Designing a nanobody against ribosome-binding factor A

The target is bacterial ribosome-binding factor A: MDKIKNRRILQLNELIKRDLGEIFKKELGLKREILLTITNVEISKDLLEAKVLVSIFPFKETQQILEKIEKIKRRIEGLLNKKISLRVFLKLKFLIDETEEKADQIEKTLRDLSKLPT

The starting nanobody, numbered sequentially along its chain, is: EVQLVESGGGVVQPGGSLRLSCAASGFNISRHSMYWYRQAAGIERELIASIGSSGETIYVKSVKGRFTISRDNSENTMYLQMNSLRAEDTGLYYCAKREYYREISSKTPEVGKVYWGQGTLVTVSS

In silico complex, binder last:
Amino acid sequence: MDKIKNRRILQLNELIKRDLGEIFKKELGLKREILLTITNVEISKDLLEAKVLVSIFPFKETQQILEKIEKIKRRIEGLLNKKISLRVFLKLKFLIDETEEKADQIEKTLRDLSKLPT
Amino acid sequence: EVQLVESGGGVVQPGGSLRLSCAASGFNISRHSMYWYRQAAGIERELIASIGSSGETIYVKSVKGRFTISRDNSENTMYLQMNSLRAEDTGLYYCAKREYYREISSKTPEVGKVYWGQGTLVTVSS
Repeated sequence: MDKIKNRRILQLNELIKRDLGEIFKKELGLKREILLTITNVEISKDLLEAKVLVSIFPFKETQQILEKIEKIKRRIEGLLNKKISLRVFLKLKFLIDETEEKADQIEKTLRDLSKLPT
Repeated sequence: EVQLVESGGGVVQPGGSLRLSCAASGFNISRHSMYWYRQAAGIERELIASIGSSGETIYVKSVKGRFTISRDNSENTMYLQMNSLRAEDTGLYYCAKREYYREISSKTPEVGKVYWGQGTLVTVSS
């Protein structure tokens, strides 16, 4: 029983990721140089909320674009909920995914250690 | 659910070789930076090697030239080939996946999450 519900949640996460990608393409009007990626979606077990992790290239544009998303958040939520047909309205919480930027810091530390003289 | 399972540890003589495996599930290993750590008794885990999402590999000086990371994307598995093993290489070996994210409006530190495997023991002794 719980395993079946967990599989449905995972499938729903992937559907939301895909549908949000389409909504972002239509609603944000991003410059060609900007790549927005939804790196993860985690829907709550009660289906009331979803965390949406977003990565933006180049990274310096991240804060501005996510603030733009926050300004139209209710419109994005409305469009998504029409597509997914849940019984309850799913609210979205957008997060900045900094994983690649932090990986760069770790890799620089390793390179510096590998290059120490003697 | 993200899961990592290390295997391939064992007992080996100095100068010997071992190949460790890290089987990943819940994500695509080829799209993420991955890490190898080791922990000797009484010491904190130390980062020893990384493989980036683009495939670039980096090693600490003590293992560079002796250890090699690789990935098999079709099996969703990372490997650590360990050659010319020394007694000081003895310890628990962990693979790890790291995530960092923060709220848009927050000036507080980012939320860092590290996924660990259970570890696999490598013992180098005569």

All structures and outcomes here are computed by a prediction model rather than measured, so real binding may differ.

What happens when the binder gets two swaps in its CDR3 loop, Y to E at position 100 and R to M at position 102?

Prediction: A loss, so the starting design stays. Binder Y100 rests against target E98, T99 and K102, while binder R102 forms a salt bridge with target E98. The variant cannot be placed reliably on the target. Losing a ring and a positive charge while adding an acid near target E98 could explain this, though neither swap is tested alone.

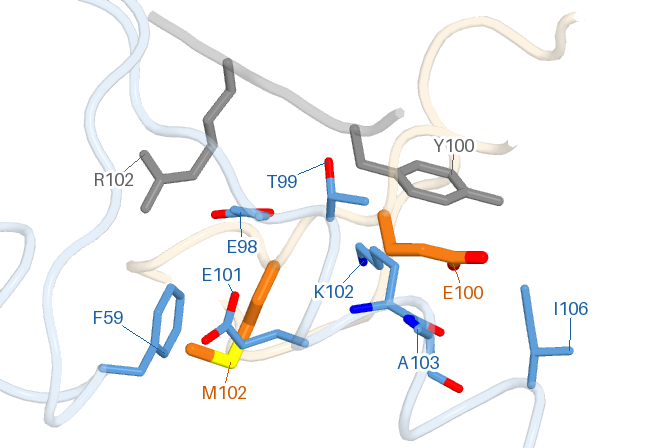
Y to E at position 100 and R to M at position 102, overlaid on the earlier pose near target E98, T99 and K102, with old side chains gray, new ones orange and target residues blue. These views use one predicted model apiece and draw its polar contacts as dashes; the text follows the consensus of the predictions, so the two can differ.

How does the binder fare with E to R at position 56, in CDR2, and I to V at position 104, in CDR3?

Prediction: The pair is predicted to stabilize the complex, and both swaps carry forward. Binder E56 puts a negative charge beside target E107, whereas arginine forms a salt bridge with it. At binder position 104, the smaller valine keeps the backbone hydrogen bond to target Q63 and the contacts with L66, E70 and I96, and adds E67 and F94. Either swap, or both, could be responsible.

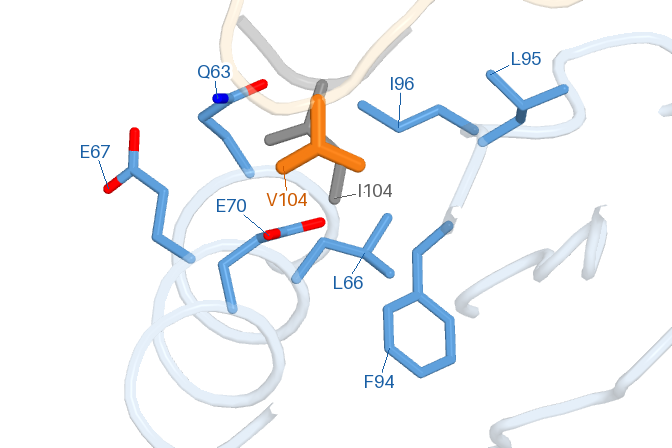
I to V at position 104, among target Q63, L66, E67, E70, F94 and I96.

What about Y to P at position 101, in CDR3?

Prediction: This variant is inferior by the score to the best design so far. The tyrosine lies against target L95, and with proline the model finds no dependable binding arrangement. Both neighboring binder residues hydrogen-bond to the target backbone, so proline's rigid ring may distort a stretch that needs a particular shape.

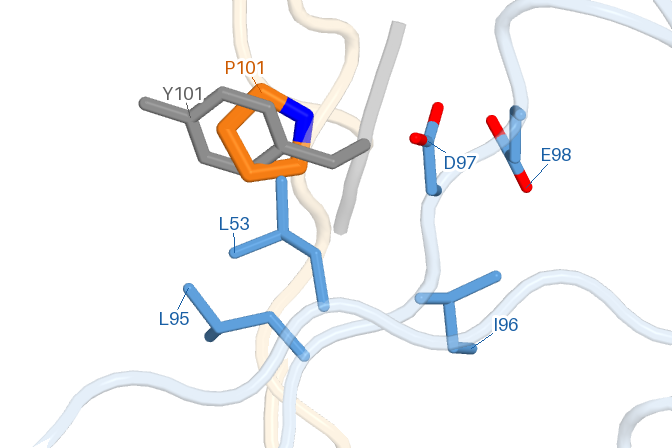
Y to P at position 101, near target L53, L95 and I96.

What comes of two CDR1 swaps, G to V at position 26 and R to E at position 31?

Prediction: Essentially no change, and neither is kept. Neither position makes lasting contact with the target before or after, which may be why even a charge reversal is tolerated.

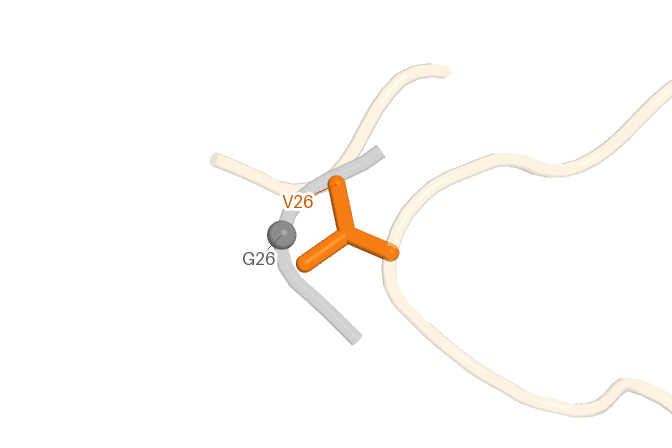
G to V at position 26, with no target residue close enough to draw.

What if the swaps are R to W at position 31, in CDR1, and S to W at position 50, in CDR2?

Prediction: Together they are predicted to destabilize the complex and are dropped. Binder R31 has no steady partner, and binder S50 only grazes target L110. With both tryptophans, the binder's placement becomes uncertain. A bulky ring at position 50 may crowd the interface, but this round cannot separate the two swaps.

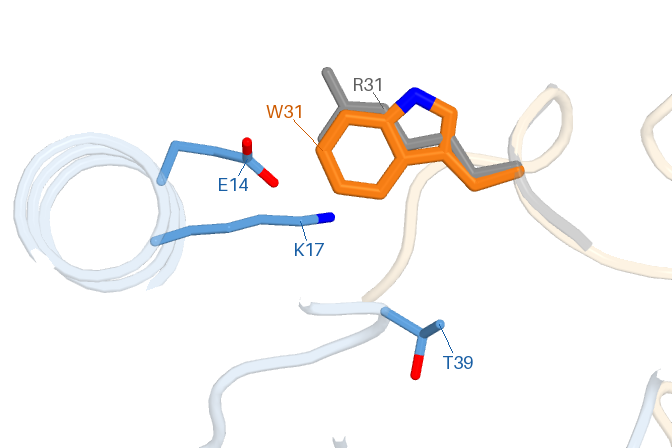
R to W at position 31, overlaid on the earlier pose near target E14, K17 and T39.

How does E to T at position 110, in CDR3, play out?

Prediction: A gain, and threonine joins the best design so far. The binder's glutamate forms a salt bridge with target K102 but also sits near the negative charge of target E98. Neutral threonine gives up the bridge and hydrogen-bonds to E98. Turning that repulsion into a hydrogen bond appears to be worth more than the lost ion pair.

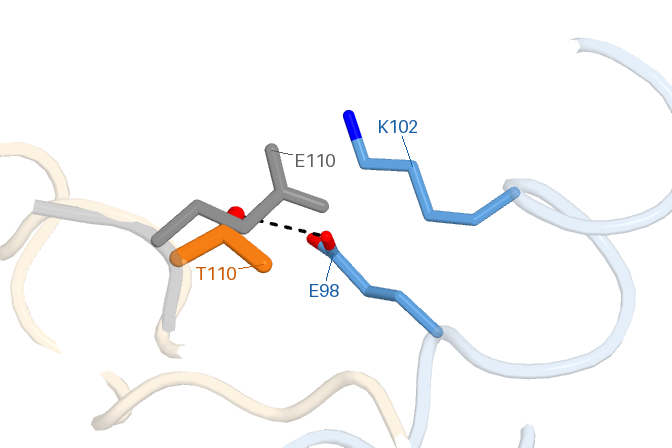
E to T at position 110, beside target E98 and K102.

At the same site, what does T to S at position 110 do?

Prediction: The two are about level, so threonine stays. Serine makes the same hydrogen bond to target E98, and elsewhere binder R98 comes into contact with target I106. The hydroxyl group shared by serine and threonine seems to matter more than threonine's extra methyl.

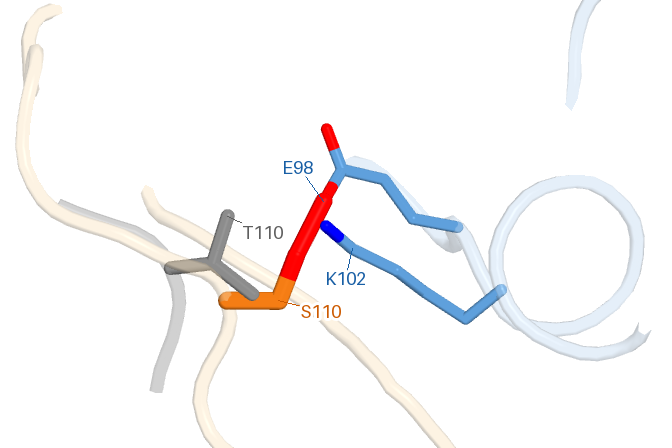
T to S at position 110, beside target E98 and K102.

What is the effect of Y to F at position 100, in CDR3?

Prediction: Phenylalanine is superior by the score and carries forward. Removing the tyrosine hydroxyl leaves the local contacts as they were: backbone hydrogen bonds with target E98 and T99, and packing against those two, K102 and I106. Binder R98 gains contact with target I106, but it also does so in the previous round without benefit. The contacts do not clearly explain this result.

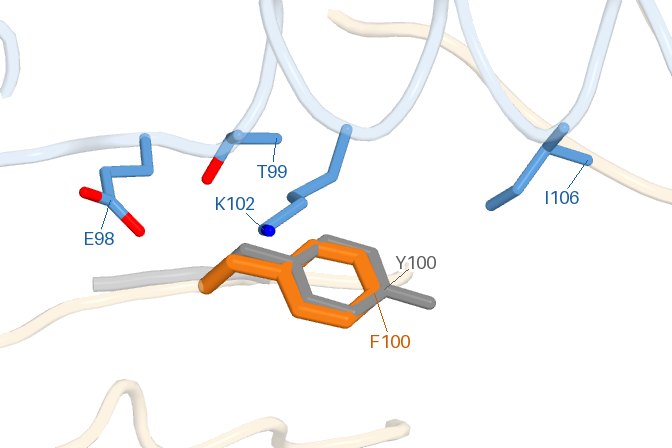
Y to F at position 100, with target E98, T99, K102 and I106.

Over in CDR2, what follows from I to K at position 58?

Prediction: The swap brings a predicted loss and is set aside. Isoleucine lies against target E107, L110 and R111. Lysine keeps the first two contacts, but the binder shifts, and its R31 ends up near the like-charged target K17. A positive side chain may be poorly suited to a spot close to target R111 and binder R56.

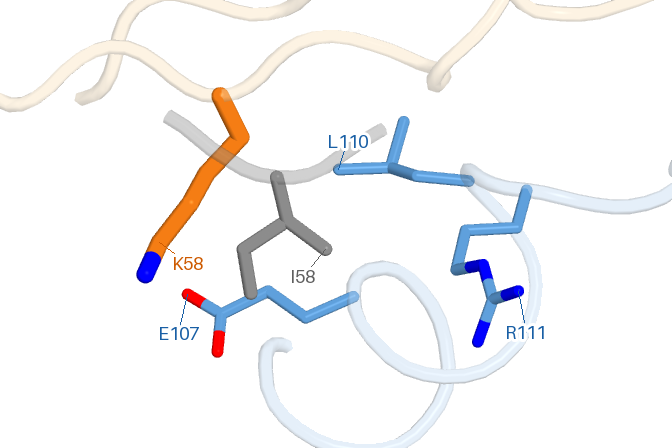
I to K at position 58, facing target E107, L110 and R111.

And what follows from I to A at position 58?

Prediction: Alanine is predicted to stabilize the complex and is kept. It still touches target E107 and L110 but no longer R111, which now forms a backbone hydrogen bond with binder T57. Farther away, binder V104 picks up target I96, and binder T110 picks up target K102. Lysine also loses the R111 contact, so the likelier explanation is that a small, neutral side chain lets the binder settle against this helix.

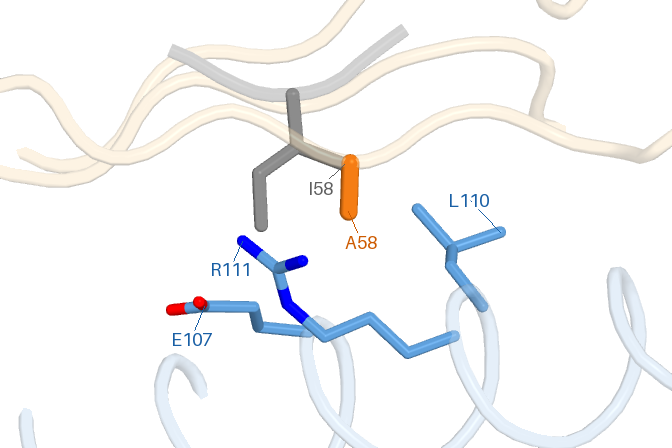
I to A at position 58, facing target E107, L110 and R111.

Back in CDR3, how does the complex respond to F to M at position 100?

Prediction: A large loss, so phenylalanine remains. Methionine preserves the backbone hydrogen bonds and packing with target E98 and T99 but loses target K102 and I106. Binder T110 also loses its contact with target K102. A flexible chain, though hydrophobic, appears to be a poor substitute for a broad, flat ring here.

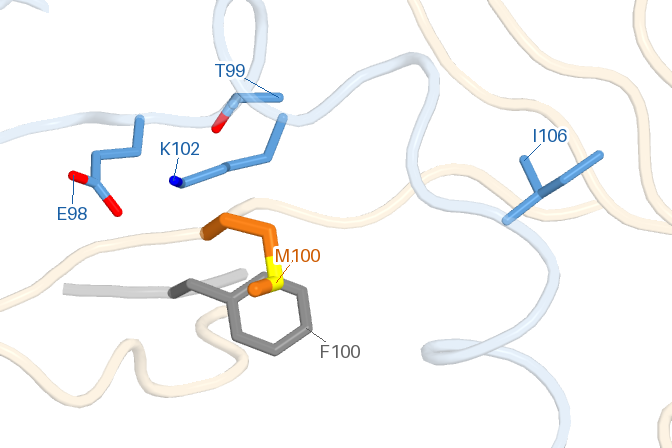
F to M at position 100, with target E98, T99, K102 and I106.

What happens with R to H at position 98, also in CDR3?

Prediction: No appreciable difference, and arginine stays. It rests on target I106, whereas histidine only brushes target T99 and I106. Elsewhere, binder E99 gains contact with target L53, and binder V104 loses target F94. These changes may cancel, or the arginine's contact may simply contribute little.

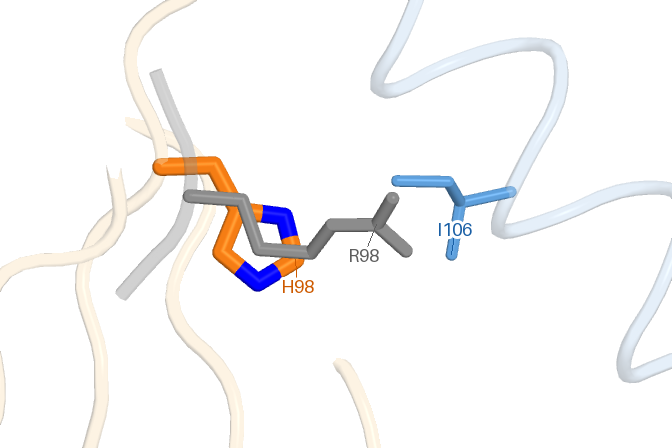
R to H at position 98, near target I106.

What does F to Y at position 100, restoring the original residue, do in the current design?

Prediction: It roughly ties with the best design so far, which keeps phenylalanine. Tyrosine holds the backbone hydrogen bonds and the packing with target E98, T99 and K102, though it loses I106, and binder T110 parts from target K102. Phenylalanine's earlier advantage does not reappear now that binder position 58 is alanine, so the preference between these rings may depend on context.

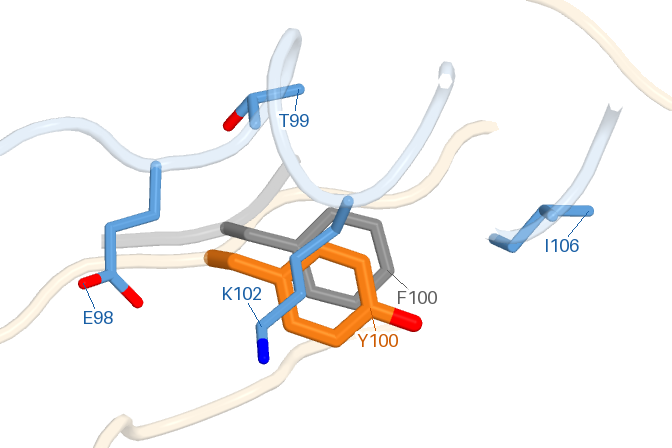
F to Y at position 100, with target E98, T99, K102 and I106.

How about F to L at position 100?

Prediction: By the score, leucine is inferior, and it is not adopted. The backbone hydrogen bonds survive, as does packing with target E98 and K102, but packing with T99 and I106 goes. The binder also shifts: its Y35 moves from target I106 to L113, and its R56 no longer lies against target E107. As with methionine, a nonaromatic side chain seems unable to fill the ring's place.

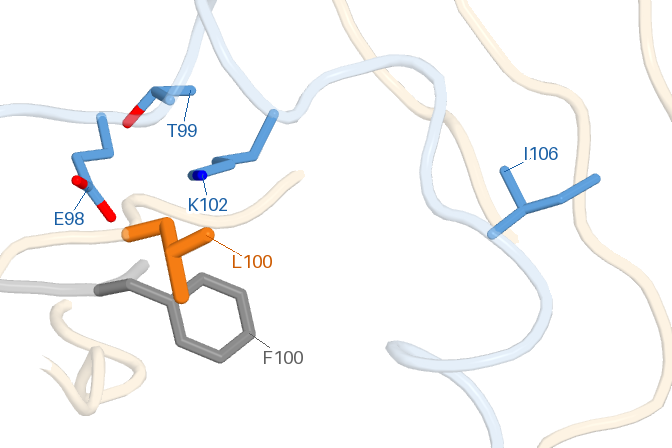
F to L at position 100, with target E98, T99, K102 and I106.

What comes of T to W at position 110, in CDR3?

Prediction: Tryptophan is predicted to destabilize the complex, so threonine is retained. Both touch target K102, but tryptophan loses the hydrogen bond to target E98. Together with the glutamate and serine results, this suggests that the site favors a small, neutral hydrogen-bond donor.

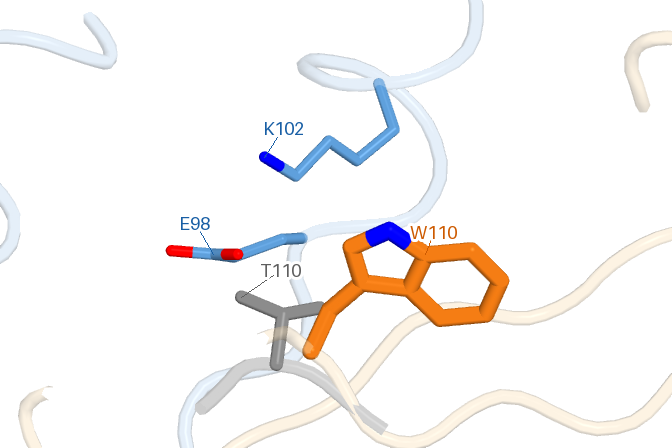
T to W at position 110, beside target E98 and K102.

The best design overall shows a large predicted gain over the start and has a confidently modelled interface. It carries E to R at position 56, I to A at position 58, Y to F at position 100, I to V at position 104 and E to T at position 110.

Its sequence is: EVQLVESGGGVVQPGGSLRLSCAASGFNISRHSMYWYRQAAGIERELIASIGSSGRTAYVKSVKGRFTISRDNSENTMYLQMNSLRAEDTGLYYCAKREFYREVSSKTPTVGKVYWGQGTLVTVSS

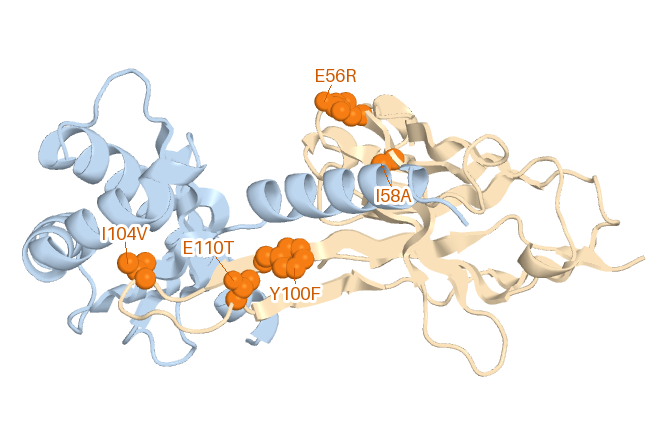
The whole final complex, with the target pale blue, the binder pale orange and the side chains that differ from the start as orange spheres.

For this target, the predictions favor a CDR3 that pairs its backbone with target I96, E98 and T99 and presents an aromatic ring, phenylalanine or tyrosine, at binder position 100. Alongside it, binder R102 and E103 form salt bridges with target E98 and K93 respectively, and binder V104 nestles among target L66, F94 and I96, though none of these is tested alone. Binder position 110 does best with threonine or serine, which offer a hydroxyl to target E98.

Along the target helix bearing I106, E107 and L110, binder Y35 and L47 supply hydrophobic contacts, and the predictions favor a small, neutral residue at binder position 58. Arginine at binder position 56 complements target E107, although its predicted benefit cannot be separated from that of binder V104.

In the binder, the predictions argue against methionine or leucine at position 100, proline at 101, lysine at 58, and glutamate or tryptophan at 110. They also disfavor pairing glutamate at 100 with methionine at 102, or placing tryptophans at both 31 and 50.